Student: The target is a lipocalin/cytosolic fatty-acid binding domain-containing protein from Diploptera punctata, and the binder is an 81-residue minibinder.

Target sequence: MCSIVHLASVKCQCDLGEAVKYDPEMVEGNSYVGYSAPSLFDNLKRVSMEFKLVGETYESVITLTFKNETKPKKYDSTWKITKNGDRDVKVPELPDLDAVYRIVAAKENKYIIFRGCPEISQGKPLMFIETREKCPDETALKKAVDDLNLDYKFENFTRDKTVNC

Starting design: KKKSKEEKKFEKLRKEFRKLMREVKDIRNSGDPNSPESKKLIKKLKKERKKVAKQMEKLLKKHPADDKFKDQFLIMEIIIQ

Co-folded model of the target and the binder:
């Protein structure tokens, strides 16, 4: 239930927001995922992704560590570029991450902000920020997130606390 | 690579969990999601879903060797919270 107001019938749905254009080739290579909303980093650390563009699909390896473990885990994923520029993401070994993710903000060679609605979130959007740098300019990220004027402000993002900047 | 009895049971529980998630979503996307009937059904479905999640957790505690299903369960819980 996205709203409990009974003044009018309201359907619970995940609004992806406005898409931004982003050159698909600029995604290739390694990125760090150090920020997410609502709270992935309460339970995860050292998340990164490697992308290789093959036609209209990224072959990606997600690296992550669960908070109470020391060894990283790797999961293959595919990120199919859709007609409107979104990413239809499949993670066979972690299928609850499957969703269409939209790029809602980006700065080439700096960051990309994704927003999606995995089925299991029940209309509660999941957002994460990929950065080229392990220690990005957080002032720039805060401005980018807050200017979206969506349901999360930058303060709502959890940060990978194992990163020492 | 033949699936064990425990793997088949975990996959069945995960499928049931996701089915219950879709049923809640379908009611929320209906024309009358806030009716007393819809609210009662959603509450019942969420209770059943929680029961299935407890069964999954219990299975993982009894059979801790299968890291794959542990990881899936942890991701599920991380996203749902």
């Amino acid at each position: 239930m996205c709203s409990i107001v009974h003044l009018a019938s309201v359907k619970c749905q995940c609004d992806l927001g406005e898409a931004v254009k982003y050159d698909p080739e600029m995604v290739e290579g390694n990125s760090y995922v150090g920020y997410s909303a609502p709270s992935l980093f309460d339970n995860l650390k050292r998340v990164s992704m490697e992308f290789k563009l093959v036609g209209e699909t990224y072959e990606s390896v997600i690296t992550l560590t669960f908070k109470n473990e020391t060894k990283p885990k790797k999961y293959d994923s595919t990120w199919k570029i859709t007609k409107n520029g979104d990413r239809d993401v499949k993670v066979p070994e972690l299928p609850d991450l499957d969703a269409v993710y939209r790029i809602v903000a980006a700065k080439e060679n700096k960051y990309i902000i994704f927003r999606g609605c995995p089925e299991i979130s029940q209309g509660k959007p999941l957002m994460f920020i990929e950065t080229r740098e392990k220690c990005p300019d957080e002032t720039a990220l805060k401005k980018a997130v807050d200017d979206l004027n969506l349901d999360y402000k930058f303060e709502n993002f959890t940060r990978d606390k194992t990163v020492n900047c | 690579k033949k699936k064990s009895k425990e793997e088949k049971k975990f996959e069945k529980l995960r499928k049931e969990f996701r089915k219950l998630m879709r049923e809640v979503k379908d009611i929320r996307n209906s024309g009358d999601p806030n009716s007393p009937e819809s609210k009662k059904l959603i509450k019942k479905l969420k209770k059943e879903r929680k029961k299935v999640a407890k069964q999954m957790e219990k299975l993982l505690k009894k059979h801790p060797a299968d890291d794959k299903f542990k990881d899936q369960f942890l991701i599920m819980e991380i996203i749902i919270q």

How does the design sit?

Tutor: The structures here are models, so every effect on binding is a prediction, not a measurement. Binder helix 1 lies along target residues E119 to Q122 and offers arginines to the target's D96. Helix 2 reaches target Q122 through R49. Helix 3 rests against the target's hydrophobic L40, L44, F66, L94 and L97.

Student: The first round is K to A at position 25, where the lysine only brushes target Q122. Does that give the target a stronger partner?

Tutor: Yes, a stronger one in the prediction, and it becomes the incumbent. A25 packs against Q122, and binder R28 gains contact with target K124. A small side chain probably lets helix 1 settle closer.

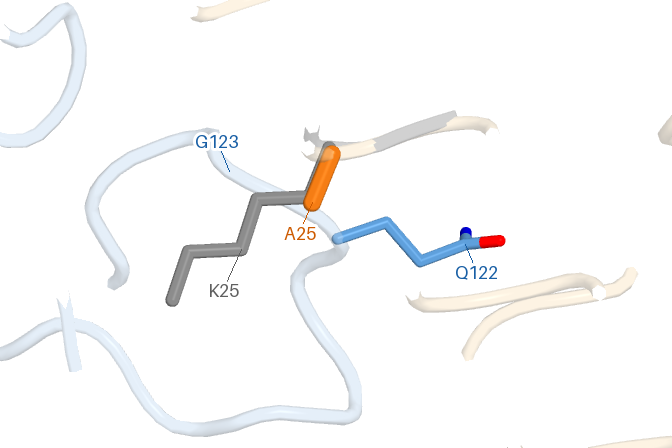
K to A at position 25 near target Q122 and G123, with the old side chain gray, the new one orange and target residues blue. Dashes in these pictures mark polar contacts in a single prediction; the text counts only contacts that most of the models share.

Student: Binder I79 grazes target I120 and Q122. With I to F at position 79, would the binder hold on more firmly?

Tutor: No, about as firmly in the model, so the incumbent stays. The ring packs on target I120, S121 and L126, and its backbone hydrogen-bonds to Q122. These added contacts bring no clear benefit.

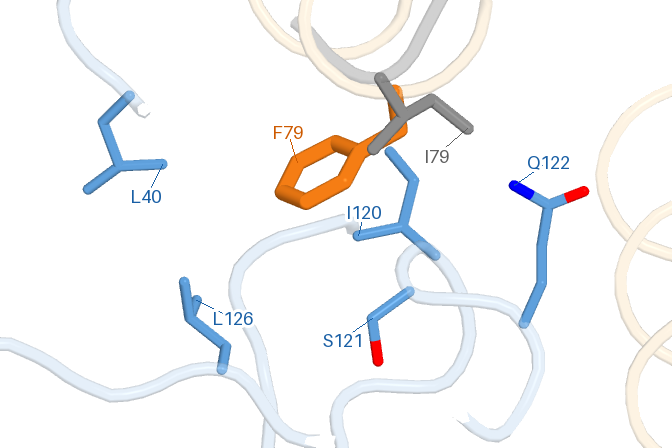
I to F at position 79, with target L40, I120, S121, Q122 and L126.

Student: Binder D71 packs on target F66, K73 and Y75, with a salt bridge to K73 and a hydrogen bond to Y75. Binder L74 also touches F66. What happens with D to S at position 71 plus L to V at position 74?

Tutor: Predicted binding decreases. Both still touch F66, and serine keeps the bond to Y75, but the salt bridge disappears. That loss is a plausible cause, though the smaller valine may contribute.

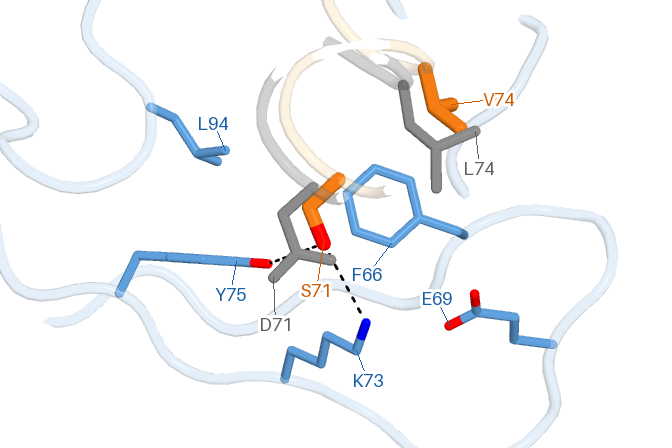
D to S at position 71 and L to V at position 74, with target F66, E69, K73, Y75 and L94.

Student: Binder E77 hardly meets target N43. True or false: E to K at position 77 binds less tightly than the incumbent.

Tutor: False; computed binding is roughly equal, and the incumbent stays. The lysine finds no lasting contact, so this position seems to contribute little.

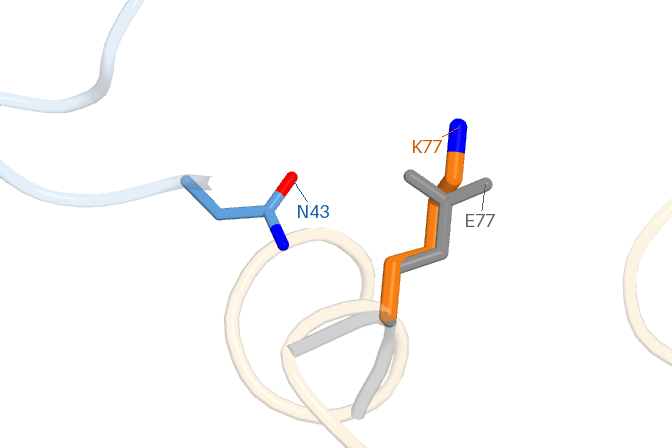
E to K at position 77, near target N43.

Student: Binder M76 lightly touches target D96. Does M to R at position 76 make a stronger binder?

Tutor: No, it is predicted to be weaker. The arginine forms a salt bridge with D96, while binder D71 stops packing on target K73. Perhaps the new pairing fails to repay the cost of taking a charge out of water.

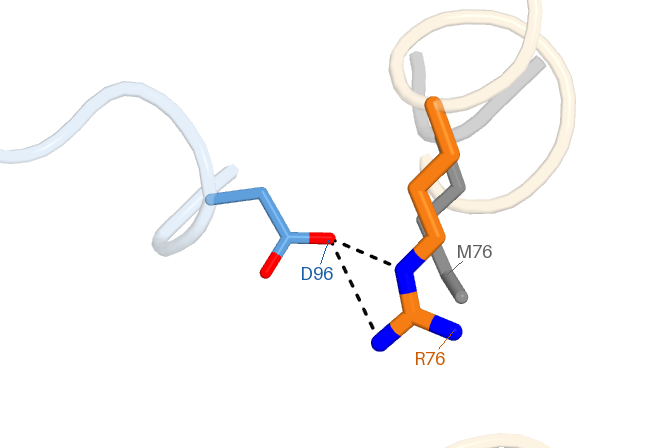
M to R at position 76, beside target D96.

Student: Binder R22 forms a salt bridge with target E119. Binder R28 packs on target Q122 and K124 and hydrogen-bonds to the Q122 backbone. Does R to V at position 22 with R to L at position 28 give a stronger partner?

Tutor: No, the prediction is a weaker one. V22 touches E119 but cannot pair with its charge, and L28 has no stable contact. Either loss could be responsible.

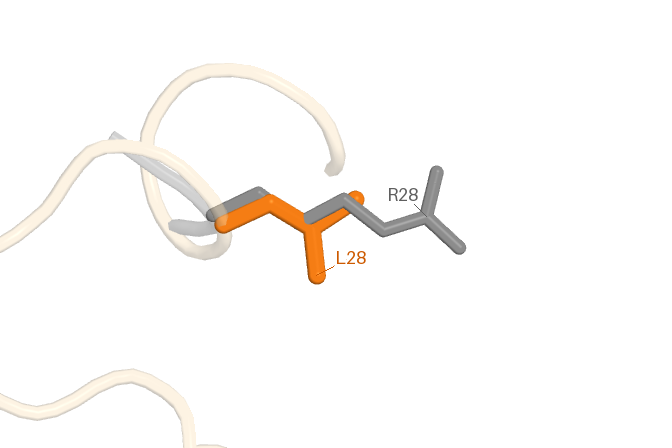
R to L at position 28, with no target residue near enough to draw.

Student: Binder M21 packs on target E119 and Q122. Would M to G at position 21, together with R to Q at position 28, hold more firmly?

Tutor: No, less firmly in the model. G21 only skims Q122, and Q28 loses the arginine's contacts. Glycine also tends to destabilize helices, but the two effects can't be separated.

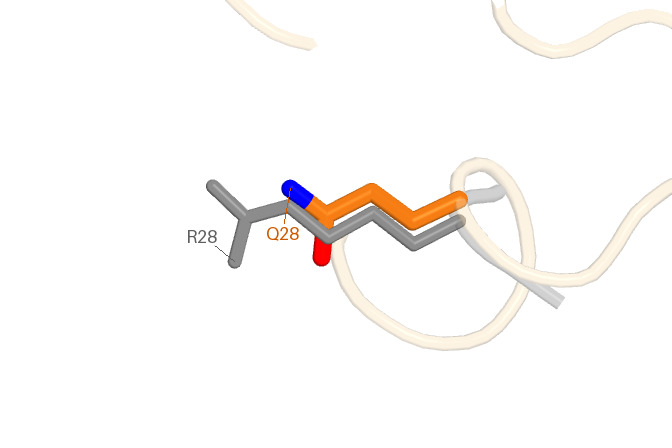
R to Q at position 28, with no target residue within drawing range.

Student: What happens with R to E at position 22 alone, at that salt bridge to target E119?

Tutor: Expected binding decreases. The glutamate puts a negative charge beside E119, so attraction likely turns into repulsion.

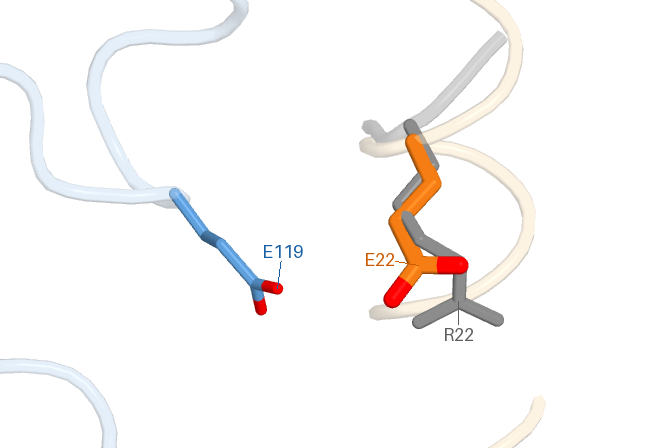
R to E at position 22, beside target E119.

Student: Back to binder D71, against target F66, K73 and Y75. True or false: D to W at position 71 binds less tightly.

Tutor: True, it is predicted to bind far less tightly. The model cannot place this variant reliably, so its contacts are unknown. A bulky, uncharged ring presumably fits poorly where aspartate makes close polar bonds.

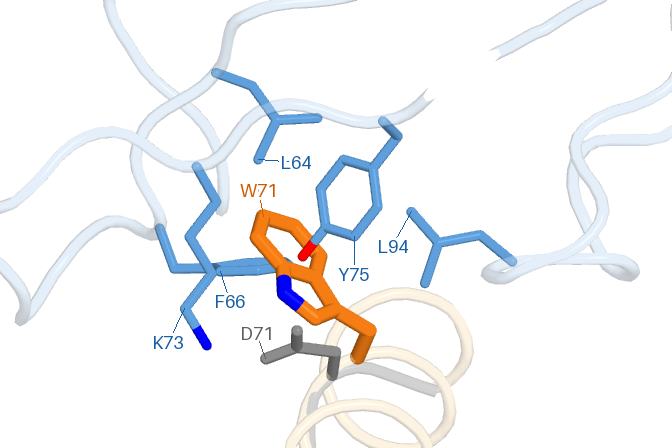
D to W at position 71, overlaid on the earlier pose with target L64, F66, K73, Y75 and L94.

Student: The incumbent still has M21 on target E119 and Q122. Does M to A at position 21 make a stronger binder?

Tutor: Yes, stronger by prediction, and it becomes the incumbent. A21 packs on target I120, as binder F17, R18 and M76 now do. Alanine probably allows a closer fit while supporting the helix, which glycine does poorly.

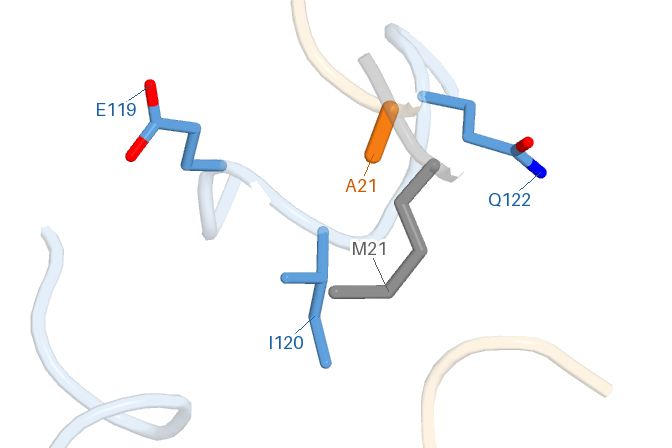
M to A at position 21, with target E119, I120 and Q122.

Student: Binder R49 hydrogen-bonds to target Q122, and I79 now packs on target D96, L97, I120 and S121. Does R to S at position 49 with I to M at position 79 give a stronger partner?

Tutor: No, an equivalent one in the model, so neither is kept. S49 scarcely reaches Q122, while M79 packs on target L97, P118, I120 and L126. Both may be neutral, or they may cancel.

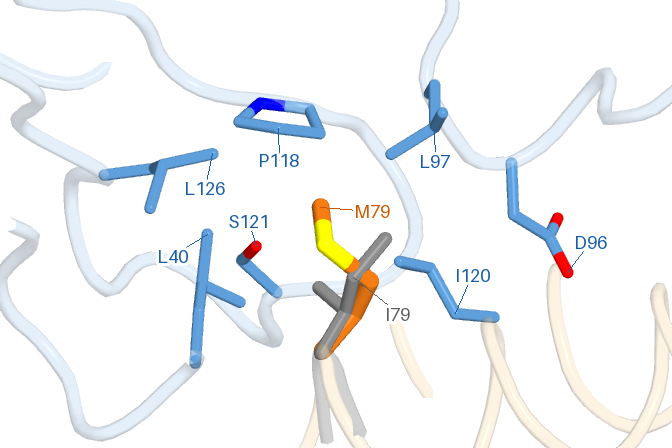
I to M at position 79, with target L40, D96, L97, P118, I120, S121 and L126.

Student: Binder A25 sits against target Q122. Would A to V at position 25 hold more firmly?

Tutor: No, less firmly, as predicted. Valine still meets Q122, but binder N29 loses its hydrogen bond to the target Q13 backbone, and binder I78 leaves target F66. The branched side chain may nudge the binder out of place.

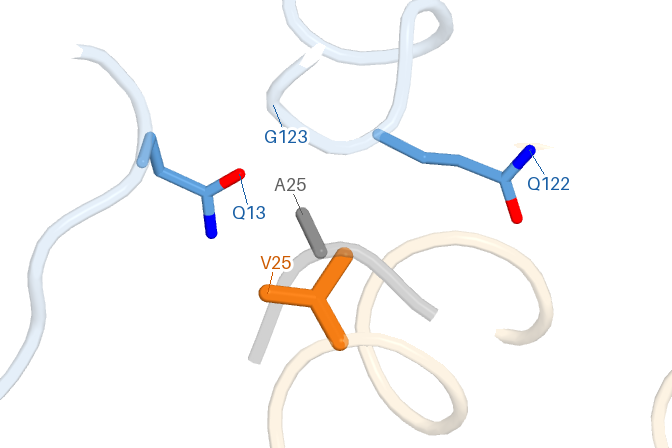
A to V at position 25, with target Q13, Q122 and G123.

Student: Binder I78 packs on target L40, N43, L44 and F66. What happens with I to L at position 78 plus A to E at position 25, beside target Q122?

Tutor: Predicted binding falls sharply. L78 loses F66 and gains a backbone hydrogen bond to target S39. E25 still touches Q122, but binder A21, R22 and V24 each lose packing. That suggests glutamate crowds helix 1, though leucine may share the blame.

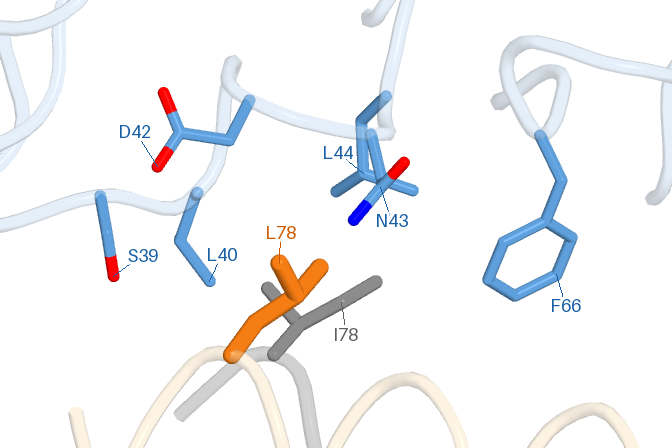
I to L at position 78, with target S39, L40, D42, N43, L44 and F66.

Student: Binder M76 rests on target I120, and I79 on target D96, L97, I120 and S121. True or false: M to V at position 76 with I to F at position 79 binds less tightly.

Tutor: False; it is predicted to bind more tightly and becomes the incumbent. V76 barely reaches D96 and I120, F79 packs on I120 and S121, and binder A21 gains target Q122. Valine might make room for the ring, but F79 alone was neutral in a design that still had M21, so neither substitution earns sole credit.

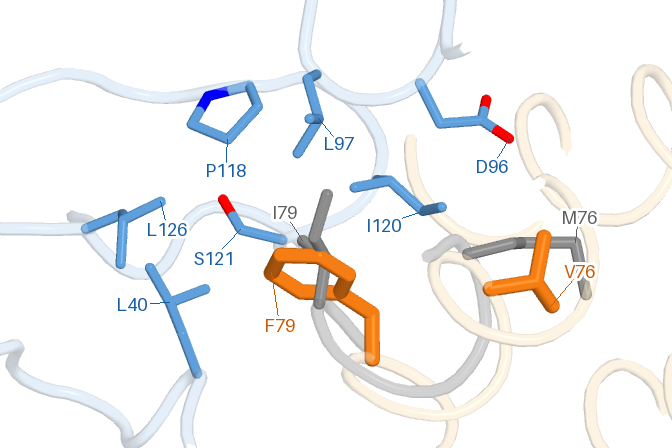
M to V at position 76 and I to F at position 79, with target L40, D96, L97, P118, I120, S121 and L126.

Student: Binder I75 packs on target L44, L94 and L97. Does I to T at position 75 make a stronger binder?

Tutor: No, a weaker one in the prediction. Threonine keeps only L97, and is probably too small and polar for this hydrophobic patch.

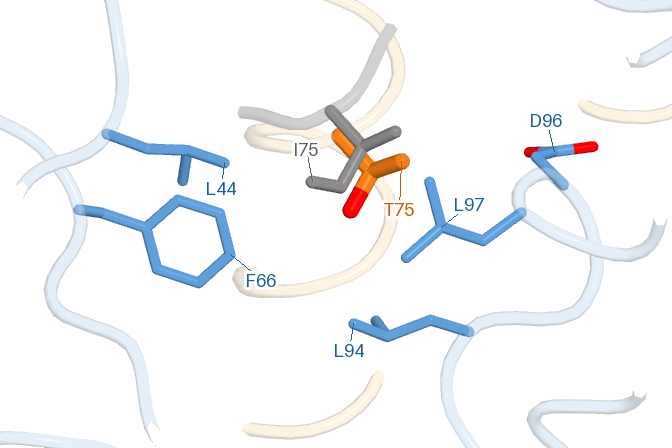
I to T at position 75, with target L44, F66, L94, D96 and L97.

Student: Which design comes out best overall?

Tutor: The one carrying A21, A25, V76 and F79. It is predicted to bind far better than the start, with a confidently modelled interface.

Final design: KKKSKEEKKFEKLRKEFRKLAREVADIRNSGDPNSPESKKLIKKLKKERKKVAKQMEKLLKKHPADDKFKDQFLIVEIFIQ

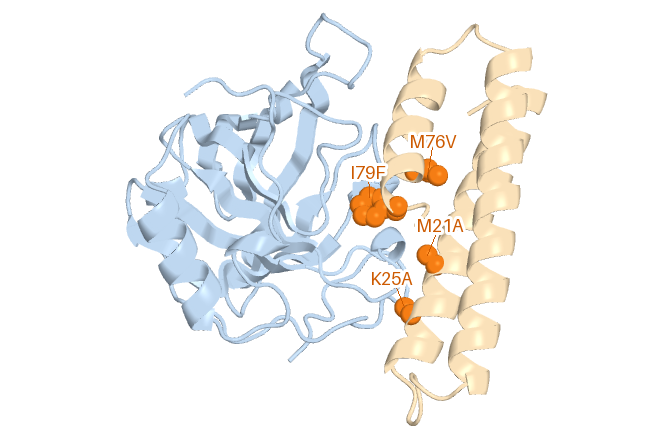
The final complex, with the target pale blue, the binder pale orange and the changed side chains as orange spheres.

Student: So what does this target want from a binder?

Tutor: On helix 1, the predictions favor alanine at positions 21 and 25, close against target I120 and Q122, and R22 paired with target E119. R28 looks worth keeping, although it is only ever replaced alongside another substitution.

On helix 3, they favor D71 against target K73 and Y75, and hydrophobic I75 on the target's leucines. The best design also keeps I78 on target L40 and L44, and combines V76 with F79 near target I120. Position 77 tolerates a charge reversal, and 79 accepts several large hydrophobic residues.

The predictions argue against larger side chains at 25, a negative charge at 22, a bulky ring at 71, a small polar residue at 75 and arginine at 76, even though it adds a salt bridge.